Tuning a nanobody against a bacterial GIY-YIG nuclease family protein

The target, a bacterial GIY-YIG nuclease family protein or possibly one domain of it: MKWTVYILECSDTSLYTGITIDLERRLEEHRAGRGAKYTKHRSPLQVRYTEHRRTKSAALTREAAIKSLARSEKLALIAAQPATWLSKPPERLLTKPLHRRTIIA

The starting nanobody: QVQLVESGGGLVQPGGSLRLSCAASGSITDFFLMGWYRQAPGEQRESVASMFDVGAANYADSVKGRFTISRDNAKNTVALQMNSLKPEDTAVYYCHAASVAGGGRVDYWGQGTQVTVSS

Structure prediction before any mutation:
């Protein structure tokens, strides 16, 4: 079982951290407004960071660590270890216009 | 239970260099963040540099290009190479580490080491 710890960039440039066993499905839930209160009105969403953990407990621990970071620290983390999907969302998300393409730290 | 022990502080002339070191002792081995803060008399404690367990580093603007942070995750050590030191770098420097315990972030601090930059 693979748990993904991820950071999303929202339409207002804010950063959201979450975990999931299926990132593509979870992104679809976020896009449809069923993912989290924070992301509900902040589409489109772009994946900026991923890490993997073998257990839910390890993923929750990492999520808590990342959530505790200041914005500048999150941006440094994103810049140093880009996710496989960082520059391109899954193809299903590409059927919707992207509102932001540039991150200024 | 967790102790952070700094070394390497002292008196140095402007333009000189110092290397600070910090080792964590105790039973906790998984710090997702280690770094350095400093506090001059009458000032608030400020972040100087930090480094994630995955190698990303962050620096205060006032030290970029002069200071370099490094860490050894296996030994739970962090170091700060300070070059081109200025009088305004004079402060007590504190080692810092963060872990997650009980679902929340826990911060650990060293006792501090004095760095004095003076002619």
């Amino acid at each position: 079982m693979k748990w993904t710890v991820y950071i999303l960039e929202c339409s207002d440039t804010s950063l959201y951290t979450g975990i999931t066993i299926d990132l593509e499905r979870r992104l679809e839930e976020h896009r449809a407004g069923r993912g989290a209160k924070y992301t509900k009105h902040r589409s489109p969403l772009q994946v900026r960071y991923t890490e993997h953990r073998r257990t839910k407990s390890a993923a929750l621990t990492r999520e808590a660590a990342i959530k505790s970071l200041a914005r500048s620290e999150k941006l440094a983390l994103i810049a140093a270890q880009p996710a496989t999907w960082l520059s391109k969302p899954p193809e299903r998300l590409l059927t919707k216009p992207l509102h932001r393409r540039t991150i200024i730290a | 239970q967790v102790q952070l022990v700094e070394s390497g502080g002292g008196l140095v002339q402007p333009g000189g260099s110092l290397r600070l070191s910090c080792a964590a002792s105790g039973s906790i081995t998984d710090f997702f963040l280690m770094g350095w803060y400093r506090q001059a008399p009458g000032e608030q404690r400020e972040s100087v540099a930090s480094m994630f367990d995955v190698g990303a580093a962050n620096y205060a603007d006032s030290v970029k290009g002069r200071f370099t942070i490094s860490r050894d995750n296996a030994k739970n050590t962090v170091a700060l190479q300070m070059n081109s030191l200025k009088p305004e770098d004079t402060a007590v420097y504190y080692c810092h580490a963060a872990s997650v315990a009980g679902g929340g972030r826990v911060d650990y601090w060293g006792q501090g080491t004095q760095v004095t930059v003076s002619s």

The site is mostly helical, taking in target residues from Thr61 to Ala80, with strand residues Tyr49 and Glu51 alongside. The nanobody meets it with all three binding loops, CDR1, CDR2 and CDR3. Numbering runs sequentially along each chain rather than by an antibody scheme.

All structures and outcomes here are computed, and none has experimental support. Each trial makes one swap in the nanobody and is compared with the working design, the best so far.

What does Asp53Asn do in CDR2?

Result: It ranks far worse. Asp53 forms a salt bridge with the target's Arg62, and with asparagine the model cannot place the nanobody reliably. The two side chains are nearly the same shape, which points to the lost negative charge.

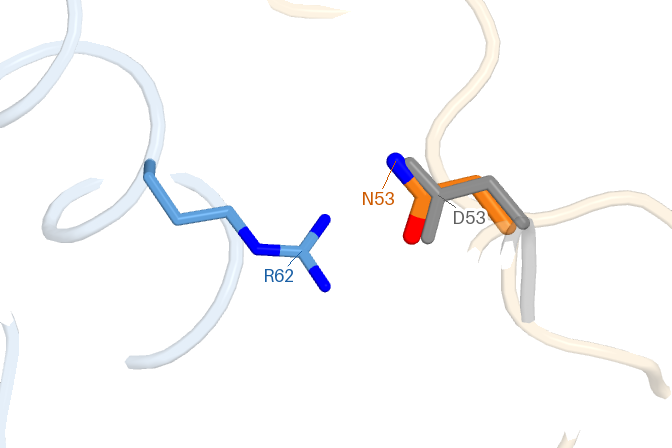
Asp53Asn overlaid on the earlier pose by target Arg62, with the old side chain gray, the new one orange and target residues blue. These views use one predicted model apiece and draw its polar contacts as dashes; some don't hold up in repeat predictions, and the text doesn't count them.

How does Leu33Gly fare in CDR1?

Result: Computed binding drops sharply. Leu33 only grazes the target's Leu69 and Glu73, yet the glycine variant has no dependable placement. Such light contact hardly explains the loss, so leucine may also support the loop's shape.

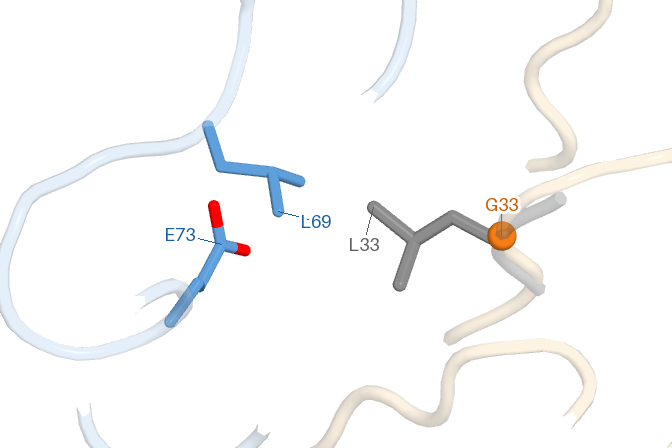
Leu33Gly overlaid on the earlier pose, with target Leu69 and Glu73.

What comes of Arg105His in CDR3?

Result: The design ranks far worse. Arg105 lies against the target's Ser68 and hydrogen bonds to both its side chain and its backbone. Histidine probably lacks the reach to do the same, and the docking becomes uncertain.

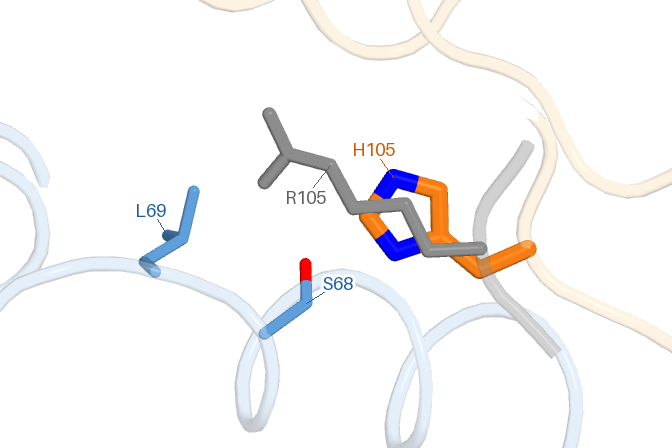
Arg105His overlaid on the earlier pose, with target Ser68 and Leu69.

What about Val100His, also in CDR3?

Result: Computed binding falls a long way. Val100 nestles against the target's Thr61, Ala64 and Ala65, a patch of small side chains. A bigger, polar ring likely fits poorly there, and no trustworthy complex emerges.

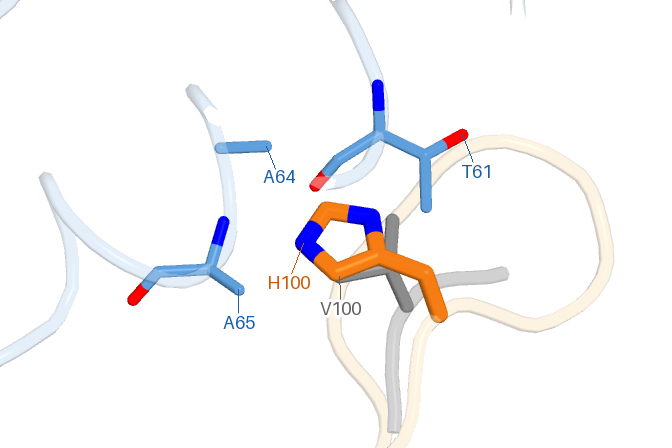
Val100His overlaid on the earlier pose, with target Thr61, Ala64 and Ala65.

How does Asp53His compare?

Result: It ranks far worse, with the nanobody's position left in doubt. Like asparagine, histidine can hydrogen bond but offers no negative charge to the target's Arg62. Polarity alone seems insufficient.

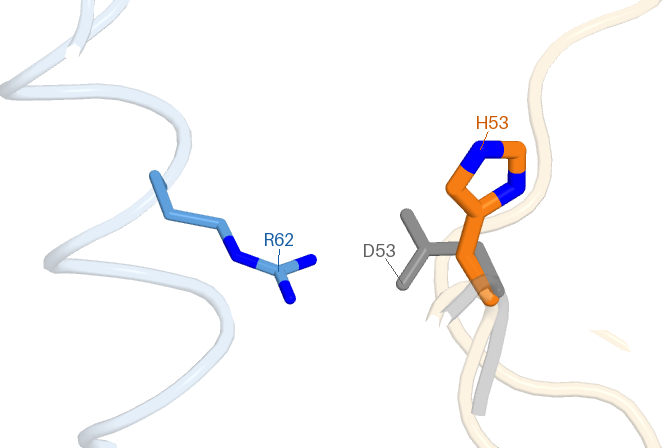
Asp53His overlaid on the earlier pose, with target Arg62.

What happens with Ala101Ile in CDR3?

Result: It ranks better, and Ile101 joins the working design. Neither residue makes lasting contact with the target, so the contacts do not explain the gain. The branched side chain might steady the loop next to Val100.

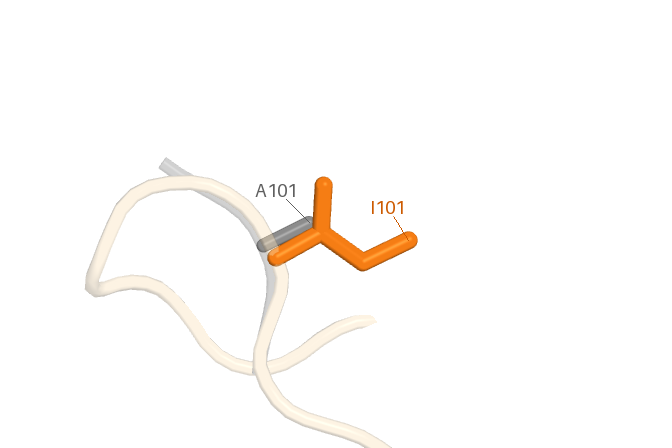
Ala101Ile, with no target residue near enough to draw.

What does Phe32Val do in CDR1?

Result: Computed binding goes down steeply. Valine still rests on the target's Ala65, but contacts change elsewhere. Binder Leu33 picks up target Glu73, Phe52 picks up Ala76, and Ala56 moves from Leu77 to Ala80. Meanwhile binder Val100 loses Thr61, and Arg105 loses its hydrogen bond to the Ser68 side chain. The ring's bulk may help seat the whole interface.

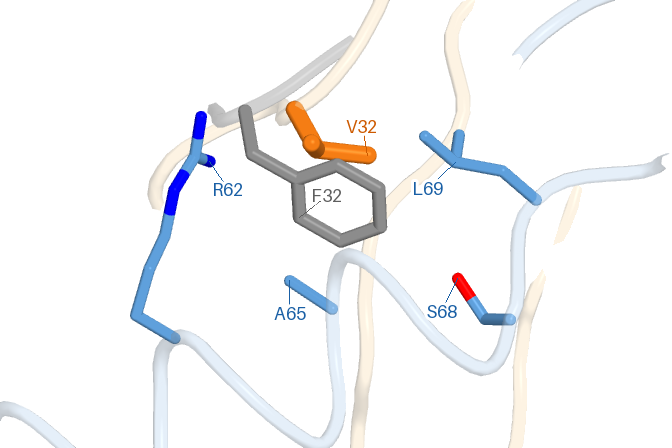
Phe32Val with target Arg62, Ala65, Ser68 and Leu69.

Where does Asp53Val land?

Result: It ranks far worse and yields no credible docking. Nonpolar valine cannot pair with the target's Arg62. Amide, ring and hydrocarbon replacements all fare alike here, strengthening the case that the charge matters.

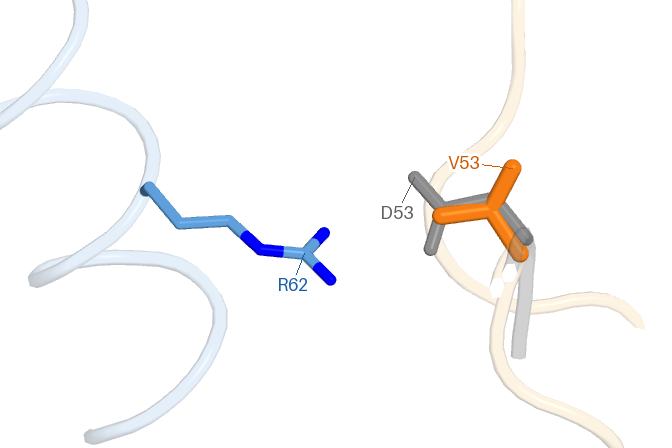
Asp53Val overlaid on the earlier pose, with target Arg62.

What is the effect of Leu33Tyr?

Result: Computed binding goes down. Tyrosine brushes the target's Glu73 but gives up leucine's light touch on Leu69, and binder Phe52 loses its packing against Leu77. The complex holds together, unlike with glycine, so a large ring may be a partial substitute for leucine.

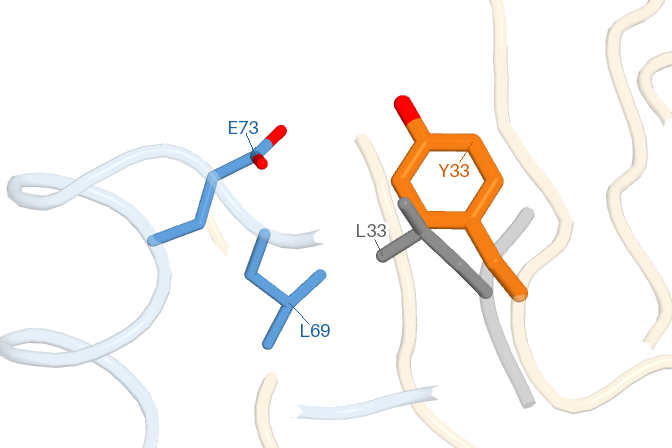
Leu33Tyr with target Leu69 and Glu73.

How does Ala56Leu fare in CDR2?

Result: It ranks far worse. Alanine sits against the target's Leu77, whereas leucine meets Ala80, Gln81 and Trp85 as the nanobody shifts. Binder Val54 also reaches Trp85, and Arg105 gains a salt bridge with Glu73 while losing its bond to the Ser68 side chain. Leucine appears too large for the original seating, and the new contacts do not compensate.

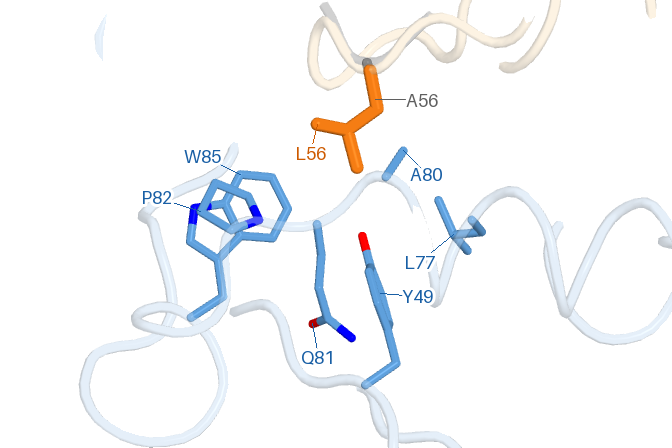
Ala56Leu, with the old binder overlaid on the new pose, near target Leu77, Ala80, Gln81 and Trp85.

What follows from Arg105Tyr?

Result: Computed binding is much lower, and the model finds no convincing arrangement. Tyrosine has a hydroxyl, but its rigid ring probably cannot reproduce the way flexible arginine bonds to the target's Ser68.

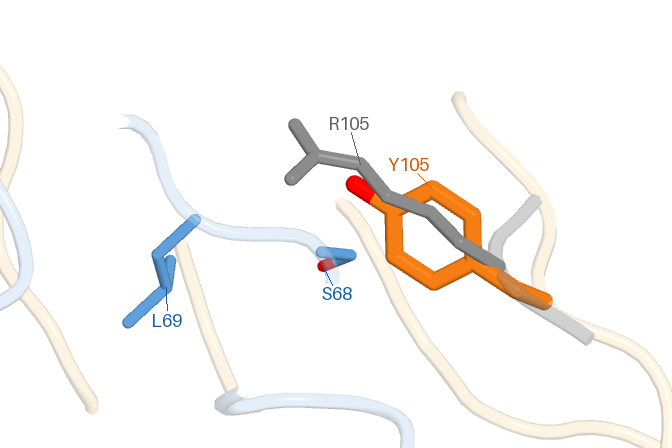
Arg105Tyr overlaid on the earlier pose, with target Ser68 and Leu69.

What does Val54Thr do in CDR2?

Result: Computed binding goes up, and the working design takes Thr54. Both residues skim the target's Tyr49, Glu51, Arg62 and Leu77, so the contacts show no clear cause. Threonine keeps valine's shape while adding a hydroxyl, which may suit these largely polar neighbors.

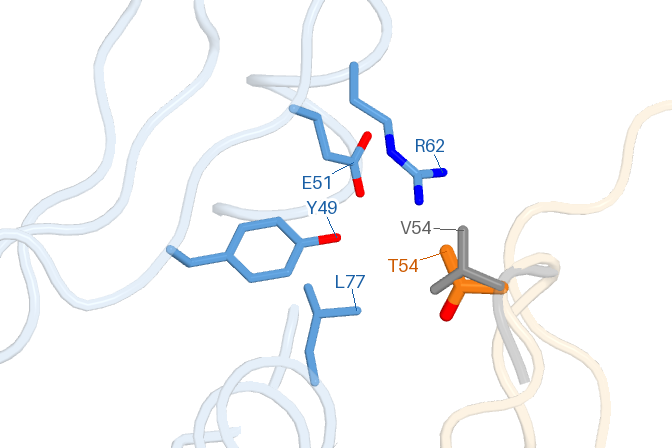
Val54Thr with target Tyr49, Glu51, Arg62 and Leu77.

How about Ala57Thr in the same loop?

Result: It ranks about the same, so Ala57 stays. Either side chain only just reaches the target's Ala76. Binder Asn58 stops packing against Ser72, at no evident cost.

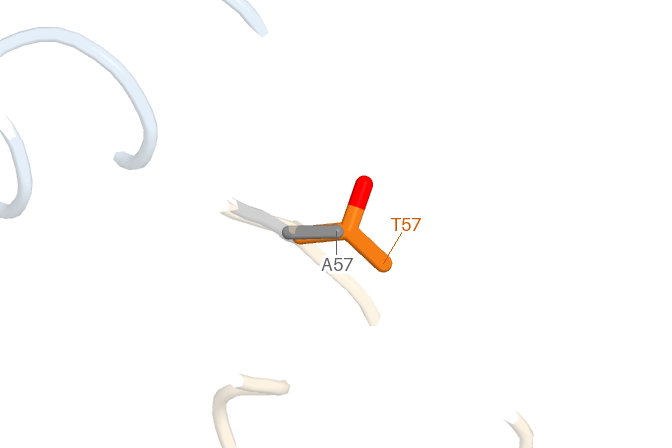
Ala57Thr, with no target residue near enough to draw.

What comes of Phe52Tyr in CDR2?

Result: The design ranks worse. Phe52 lies against the target's Leu69, Glu73 and Leu77. Tyrosine keeps the leucines but trades Glu73 for packing and a hydrogen bond with Arg62. The added hydroxyl may pull the ring from its best position or intrude on the Asp53 pairing.

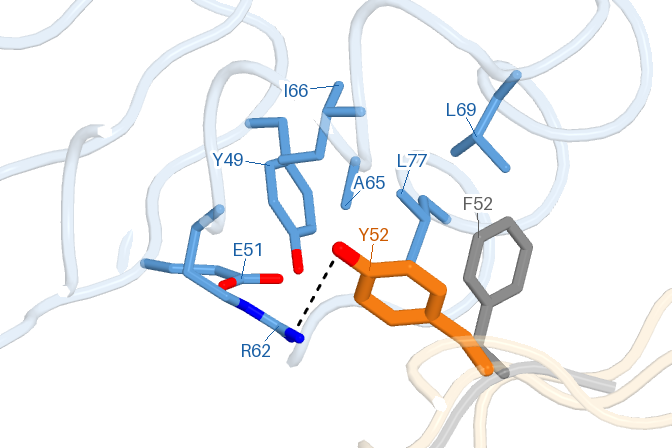
Phe52Tyr with nearby target residues including Arg62, Leu69 and Leu77.

And what comes of Phe52His?

Result: It ranks better, and His52 enters the working design. Histidine keeps the packing on the target's Leu69, Glu73 and Leu77 and adds a hydrogen bond to the Glu73 backbone. Binder Phe32 and Leu33 now settle against Leu69, though Asn58 loses Glu73. Given the tyrosine result, the benefit seems to lie in a compact ring that bonds without leaving its place.

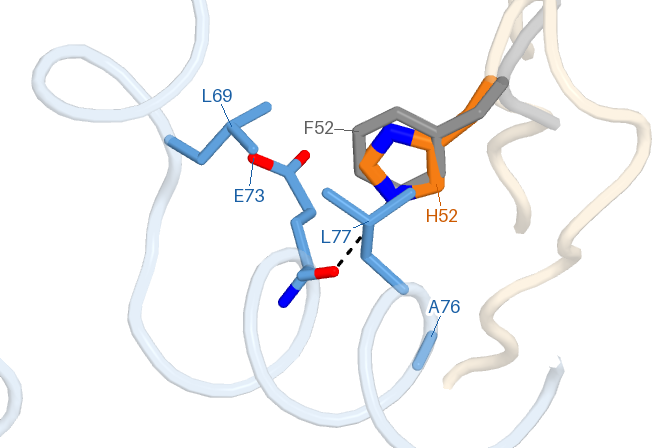
Phe52His with target Leu69, Glu73, Ala76 and Leu77.

How does Arg105Gly fare?

Result: Computed binding plunges, leaving the placement unresolved. Glycine has no side chain to offer the target's Ser68. Together with histidine and tyrosine, this suggests that arginine's length and hydrogen-bonding tip are hard to replace.

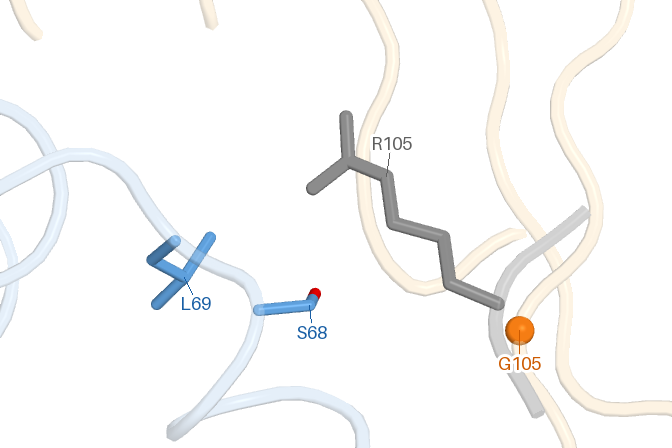
Arg105Gly overlaid on the earlier pose, with target Ser68 and Leu69.

What happens with Leu33Glu?

Result: It ranks far worse, with no reliable complex predicted. In the working design Leu33 rests on the target's Leu69. Glutamate would put a charge against that nonpolar side chain and near the like-charged Glu73, both plausible penalties.

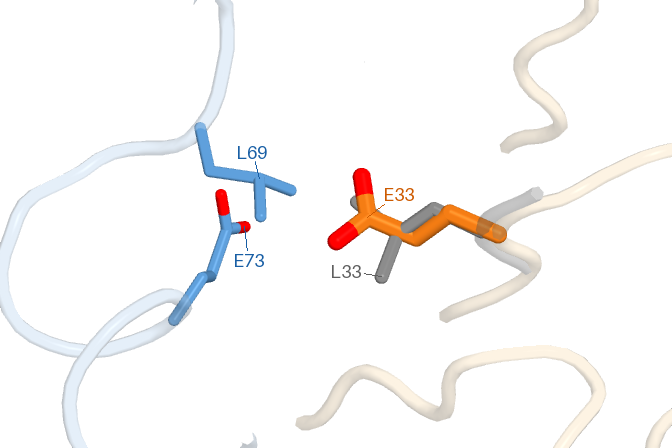
Leu33Glu overlaid on the earlier pose, with target Leu69 and Glu73.

The best design overall carries Ala101Ile, Val54Thr and Phe52His. It ranks far better than the start, and its interface is predicted with confidence.

Its sequence: QVQLVESGGGLVQPGGSLRLSCAASGSITDFFLMGWYRQAPGEQRESVASMHDTGAANYADSVKGRFTISRDNAKNTVALQMNSLKPEDTAVYYCHAASVIGGGRVDYWGQGTQVTVSS

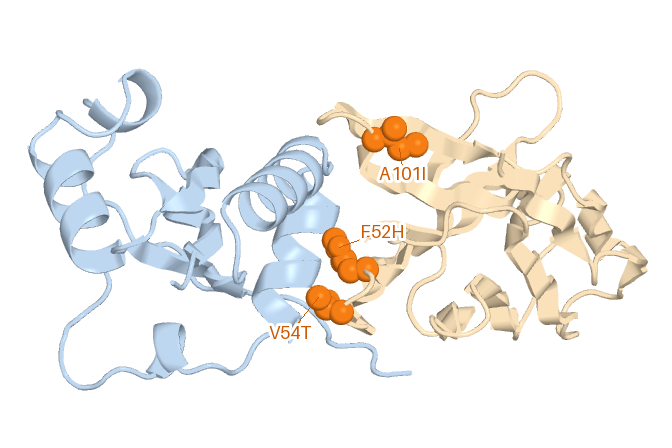
The final complex, with the target pale blue, the nanobody pale orange and the changed side chains as orange spheres.

For this target, the predictions favor a nonpolar center with well-placed polar contacts around it. They want a negative charge at binder position 53 for the target's Arg62, and arginine at 105 for Ser68. At 52 they prefer a compact ring that lies on Leu69 and Leu77 while bonding to the Glu73 backbone.

The favored packing comes from binder Phe32 on the target's Ala65 and Leu69, Leu33 on Leu69, and Val100 on Thr61, Ala64 and Ala65. Small side chains, Thr54 and Ala56, meet the target's Leu77. Binder Asn58 bonds to Ser72 and rests on Ala76, though it is never swapped. Isoleucine is preferred to alanine at 101 despite making no steady contact.

The predictions argue against removing the charge at 53, replacing Arg105, shrinking Phe32, or putting glycine, glutamate or tyrosine at 33. They also disfavor a bulky side chain at 56, histidine at 100 and tyrosine at 52. A new hydrogen bond or salt bridge appears to be worth little if it comes at the cost of the existing fit.